# Nanobody mutations against UPF0301 protein H0U22_07275

The target is UPF0301 protein H0U22_07275, from Geodermatophilaceae.

Target sequence: MSPSPTPDRDRQPSTAHLGWAPGAGQDIVAGGLLIAMPVLADPNFSHTVIFVLEHSSDGTVGVVLNRPSEVSLEHVLPTWAPLATGSEFFHVGGPCQTDAALCLARGPLLDARAGIDGGRAELSALGLKPTGPGVFLADLDVEPVPSAQLISDIRVFAGYAGWSAGQLDAEIAEGAWVCLPSLPEDVFTISPATLWRTVLARQRGPLGILRSAPEDPALN

Starting nanobody sequence: EVQLVESGGGVVQPGGSLRLSCAASGFTFSDYAMYWYRQAAGIERELIAAISTNGNAVYVDSVKGRFTISRDNSENTMYLQMNSLRAEDTGLYYCARRKGDSVFSYLTGNRIWGQGTLVTVSS

Computed backbone of the complex, before any changes:
């Protein structure tokens, strides 16, 4: 319960109000976030924050930001590991192709270079592609020697999350996810354990109430 | 059909030089960054050099200063000039291109490969 009864109902319950009402948040967009709502019990996604890498009529691809692993970057990617200034471990990006990796990078010099005529083509040749506000995909199969001076941090993800055409839209309509804008510090979080609550706490209204929900699974 | 064909491998003594070529067909060569990899017996392929569409070159430390990657977009060909060769440079040399331009082209292991050309450095 918990509702708590009020004159207007947010309440849906929090859930049943506490399920997320359709239409809250923004539309799905590359560079945005998907926030797992409390009703989502799938162990791959419960309490996750997902950065959307690609969204089209064919489907959606993203990476889970807040599930670091115990696998050290230094042992697997020794030339890249020094660039991971906020996290020394792989993150679990999702259940698809978990034997492959994706890398996201940021840096003010990357931003500056992307803003100049011809700069994006130059970055692309170095294996770097903008994918959100202040966020770049980085090709781990290209050694980072010239790009290292442009990069201030990276995050490396084992696997990814994928949705077929229409699937994510249906899950949002059922209240499983909400779409919110990202900040670069979400993608490059140094506090993955608190990220879910941190993103929700930025919102006013019903989403912000979730910052106070118990972490135990039984939320109502 | 995308094809990458390496040539120029052979047997050479330590300290010697070889020039490898990668002839590309079936795609707009000038639109893609290109890569050289090598594979010694019993180990996985390793990247050794990459070249941007504009000709900017990237090298791993083990070959920097000894190898030079280049491209001729009018001939759809990439080259690797290998100087001061050492026994540890022995292996199959592959050219490669990324499979596509979606987010999946940024997953590790998503390359289109040539067949390889053998380089043997021995006395």

The site includes a helix spanning target Ala121 to Leu126, several strands, and a loop running from Asp139 to Val142. Residues are numbered sequentially along each chain, with no antibody numbering scheme. All structures and binding effects here are computed, so experiments could tell a different story.

Each candidate mutates the working design, the best nanobody so far.

## 1. p.Thr108Tyr

What happens when p.Thr108Tyr puts an aromatic ring into CDR3?

Result: The candidate is predicted to bind worse and is set aside. Binder Thr108 rests against target Ala101 and Leu140, and hydrogen-bonds to the Ala101 backbone through both its backbone and its side chain. Tyrosine may lose the side-chain bond, but its placement is too uncertain to establish a cause.

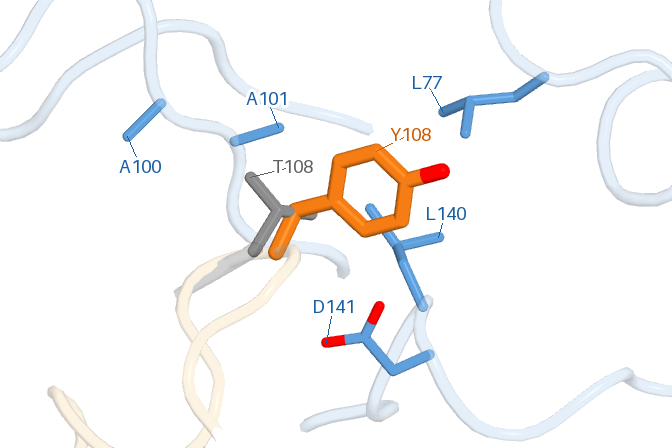
Close-up of p.Thr108Tyr, with the old side chain gray, the new one orange, and target residues including Ala101 and Leu140 blue. In every panel, a dashed line is a polar contact in that particular model; the text follows the consensus of the predictions, so the two can differ.

## 2. p.Arg98Met

Does removing a CDR3 charge with p.Arg98Met matter?

Result: Predicted binding is about the same, so Arg98 stays. Its salt bridge to target Asp139 gives way to methionine packing against that residue. Elsewhere, the binder gains contacts with target Ala121, Ala125 and Gly127 and loses one with Val142, so the changes may offset each other.

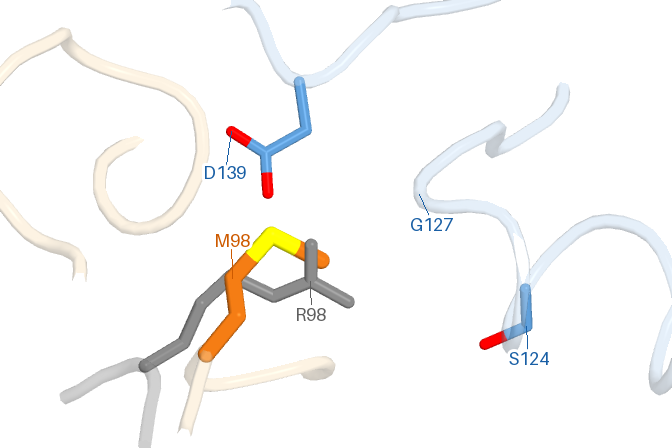
Mutation p.Arg98Met beside target Ser124, Gly127 and Asp139.

## 3. p.Ser52Thr

What does the extra methyl group of p.Ser52Thr do in CDR2?

Result: The candidate is expected to bind about as well, and Ser52 remains. Serine only grazes target Ala125, and threonine grazes both Ala121 and Ala125, probably too lightly to matter. Binder Tyr35 also loses contact with target Val142.

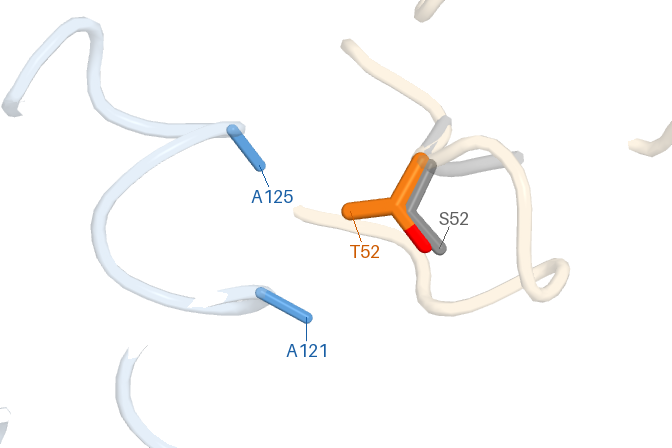
Mutation p.Ser52Thr near target Ala121 and Ala125, with the old binder superimposed on the new pose.

## 4. p.Tyr106Trp

How does a larger CDR3 ring, p.Tyr106Trp, fare?

Result: Little change in binding is predicted, so Tyr106 stays. Tyrosine lies against target Lys129, Leu137, Ala138 and Asp139. Tryptophan adds Gly127 and Leu128, but binder Val103 loses contact with target Leu137, perhaps cancelling any benefit.

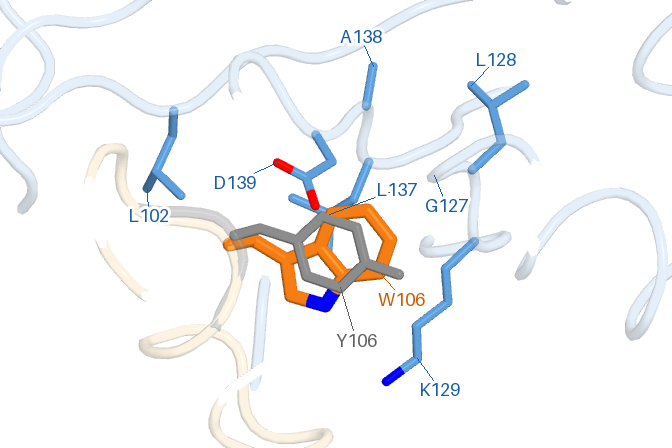
Mutation p.Tyr106Trp with target Gly127 to Lys129 and Leu137 to Asp139.

## 5. p.Tyr106Asp

What about a small acid at the same position, p.Tyr106Asp?

Result: This candidate is expected to be a weaker binder and is dropped. It cannot be placed reliably, so its contacts are unknown. Plausibly, aspartate gives up the ring's broad packing surface while bringing a negative charge near target Asp139.

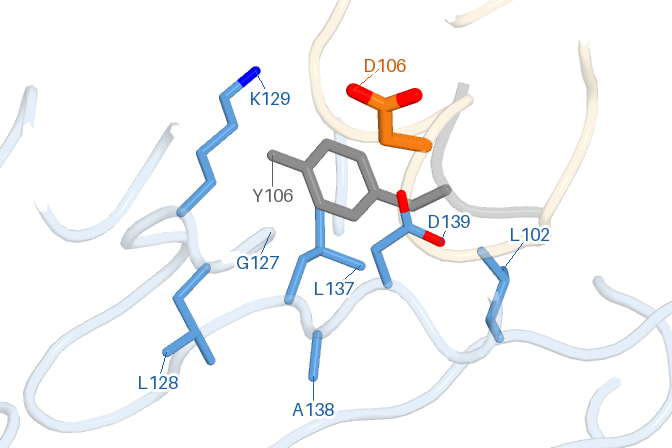
Mutation p.Tyr106Asp overlaid on the earlier design's pose, with target residues including Lys129, Leu137 and Asp139.

## 6. p.Ala33Val

How does branching a CDR1 side chain, p.Ala33Val, affect the design?

Result: It is predicted to bind better and becomes the working design. Alanine hardly reaches target Ala125, whereas valine sits against Ser124. Closer packing on the helix appears to outweigh binder Val103's lost contacts with target Val61 and Leu137.

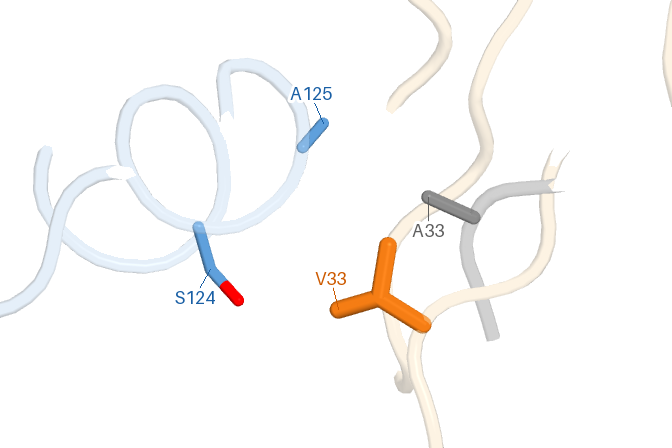
Mutation p.Ala33Val beside target Ser124 and Ala125.

## 7. p.Asn56Val

What follows when p.Asn56Val makes a polar CDR2 residue nonpolar?

Result: A stronger binder is expected, and Val56 is carried forward. Asparagine hydrogen-bonds to the backbone of target Gly118, while valine lies against Ala121 and Glu122. Covering this part of the helix may be worth more than a hydrogen bond for which water competes.

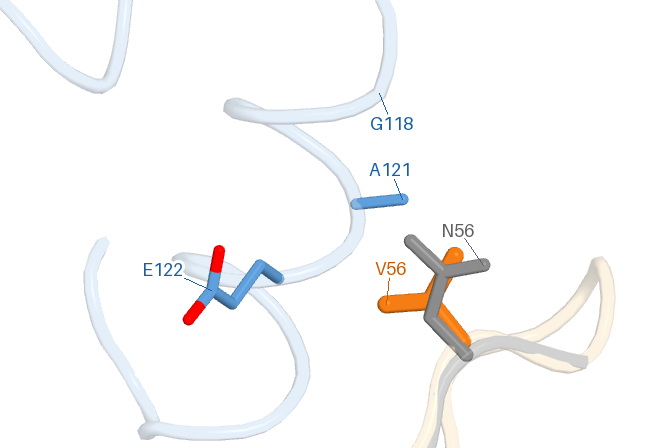
Mutation p.Asn56Val with target Gly118, Ala121 and Glu122.

## 8. p.Tyr106Phe

Does deleting a CDR3 hydroxyl with p.Tyr106Phe make a difference?

Result: Predicted binding holds steady, and Tyr106 is retained. Phenylalanine meets the same target residues as tyrosine. Taken with the tryptophan and aspartate results, this suggests that the aromatic surface matters and the hydroxyl is dispensable.

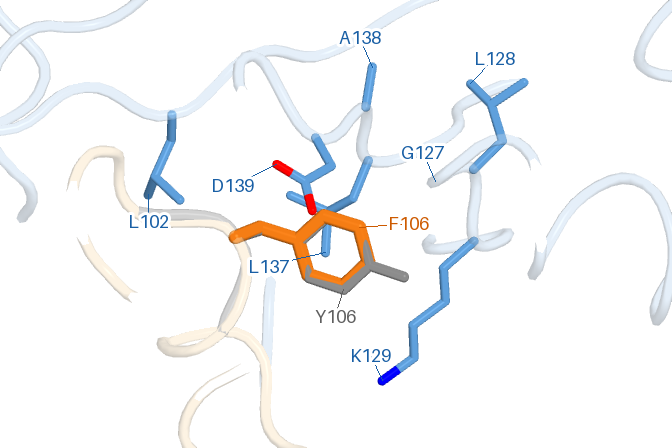
Mutation p.Tyr106Phe among target residues including Lys129 and Leu137 to Asp139.

## 9. p.Leu107Trp

What does added bulk from p.Leu107Trp do in CDR3?

Result: The candidate is predicted to bind about equally well, so Leu107 stays. Leucine contacts target Ala100, Leu102 and Tyr160. Tryptophan also reaches Ala101 and Gly159, while binder Tyr106 loses target Ala138. Leucine may already supply the useful hydrophobic packing.

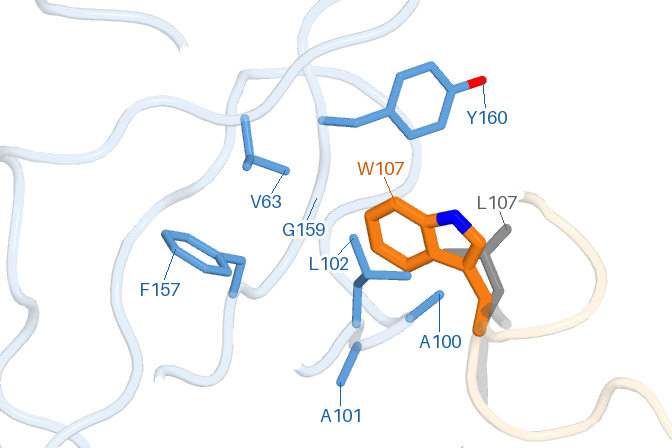
Mutation p.Leu107Trp with target residues including Ala100 to Leu102, Gly159 and Tyr160.

## 10. p.Asn54Glu

How does a longer, acidic CDR2 side chain, p.Asn54Glu, perform?

Result: It is expected to give a stronger binder and joins the working design. Asparagine only brushes target Ala121, whereas glutamate settles against it. No salt bridge appears, so reach may matter more than charge.

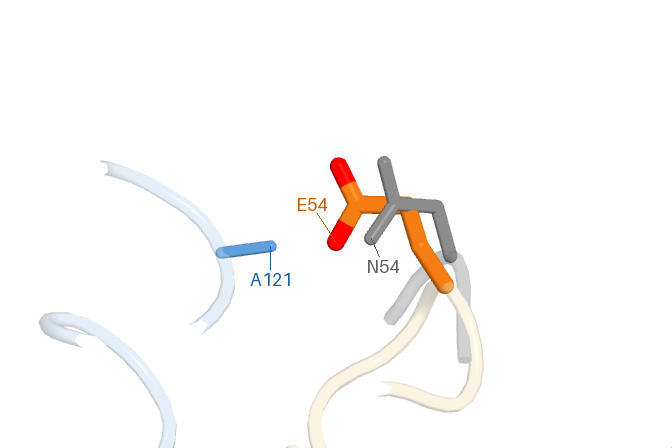
Mutation p.Asn54Glu next to target Ala121.

## 11. p.Thr108Tyr

With binder Val33, Glu54 and Val56 in place, what does p.Thr108Tyr do?

Result: Binding is predicted to be about unchanged, and Thr108 stays. Tyrosine keeps the backbone-to-backbone bond with target Ala101 and the Leu140 contact, and adds Leu77 and Asp141. That gain may be balanced by losing threonine's side-chain bond and packing with Ala101, along with binder Leu107's contact with target Ala100.

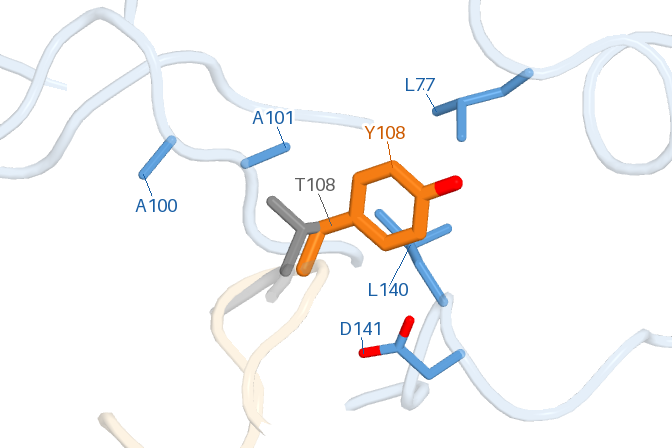
Mutation p.Thr108Tyr with target Leu77, Ala100, Ala101, Leu140 and Asp141.

## 12. p.Phe104Leu + p.Gly109Arg

What is the joint effect of p.Phe104Leu + p.Gly109Arg in CDR3?

Result: The candidate is predicted to bind better, and both mutations are kept. Leucine, like phenylalanine, contacts target Val61 and Tyr160. Arginine, like glycine, hydrogen-bonds through its backbone to target Asp141. These unchanged contacts do not explain the gain, and neither mutation can be credited alone.

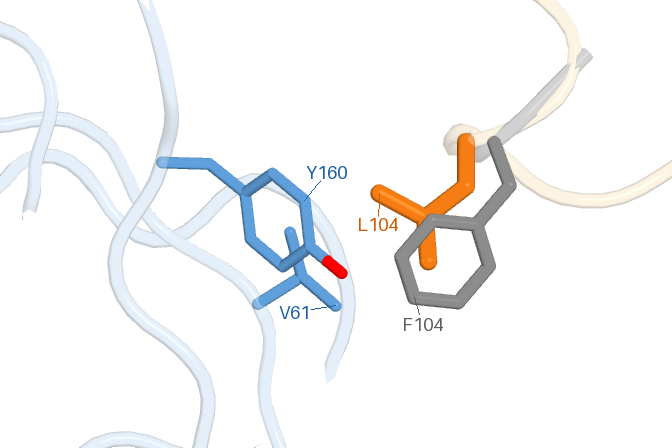
Mutation p.Phe104Leu beside target Val61 and Tyr160.

## 13. p.Val58Lys

How does a positive charge in CDR2, from p.Val58Lys, fare?

Result: A weaker binder is expected, so Val58 remains. Valine lies against target Ala125 and Leu126. Lysine keeps both contacts and adds packing and a salt bridge with Glu122. The cost of confining a flexible, charged side chain beside nonpolar residues may exceed what the bridge returns.

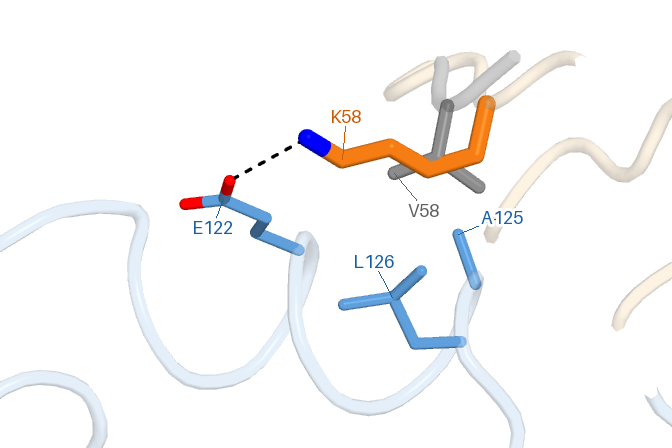
Mutation p.Val58Lys with target Glu122, Ala125 and Leu126.

## 14. p.Thr108Tyr

What does p.Thr108Tyr do once the binder also carries Leu104 and Arg109?

Result: Here it is predicted to bind better and is adopted. Threonine's side-chain bond is lost, but tyrosine reaches target Leu77 and Asp141 while keeping the Leu140 contact and the backbone bond with Ala101. Unlike in candidate 11, it also stays packed against Ala101, and binder Arg111 gains contact with target Asp141. Only positions 104 and 109 distinguish the two candidates, suggesting that one or both help CDR3 accommodate the ring.

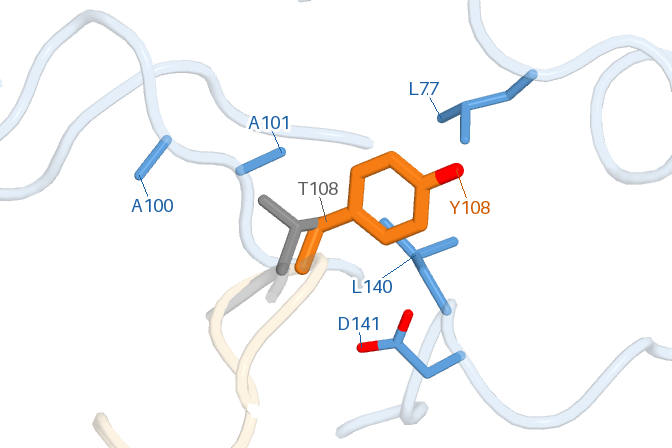
Mutation p.Thr108Tyr amid target Leu77, Ala100, Ala101, Leu140 and Asp141.

## The best design

Candidate 14 ranks highest and is predicted to bind far better than the start, with a confidently modelled interface. It carries p.Ala33Val + p.Asn54Glu + p.Asn56Val + p.Phe104Leu + p.Thr108Tyr + p.Gly109Arg.

Final sequence: EVQLVESGGGVVQPGGSLRLSCAASGFTFSDYVMYWYRQAAGIERELIAAISTEGVAVYVDSVKGRFTISRDNSENTMYLQMNSLRAEDTGLYYCARRKGDSVLSYLYRNRIWGQGTLVTVSS

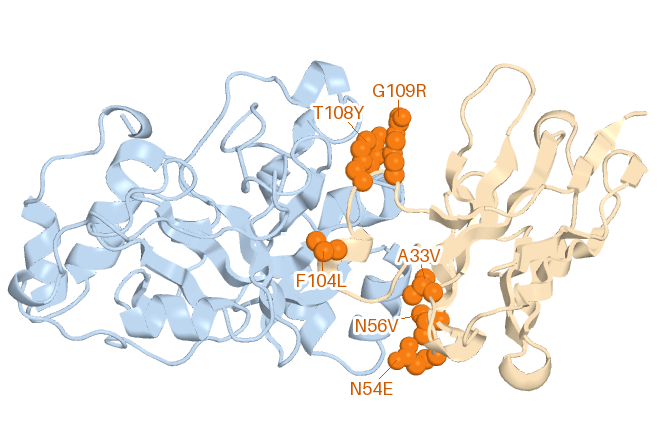
The whole final complex, with the target pale blue, the binder pale orange, and side chains that differ from the start as orange spheres.

## What this target wants

The predictions favor a CDR3 that carries most of the interface. Hydrophobic residues at binder positions 103, 104 and 107 cover the patch around target Val61, Leu102 and Tyr160, and position 106 suits an aromatic ring. The backbone of binder residues 108 to 110 hydrogen-bonds to target Ala101 and Asp141. Binder Arg98 and Arg111 pair with target Asp139, though methionine at 98 does about as well in the starting design.

Against the target helix, the predictions favor side chains that reach and pack: valines at binder positions 33, 56 and 58, and glutamate at 54.

They disfavor aspartate at binder position 106 and lysine at 58, and show no gain from tryptophan at 106 or 107. Tyrosine at 108 depends on the rest of the binder: among these candidates, it is favored only alongside Leu104 and Arg109.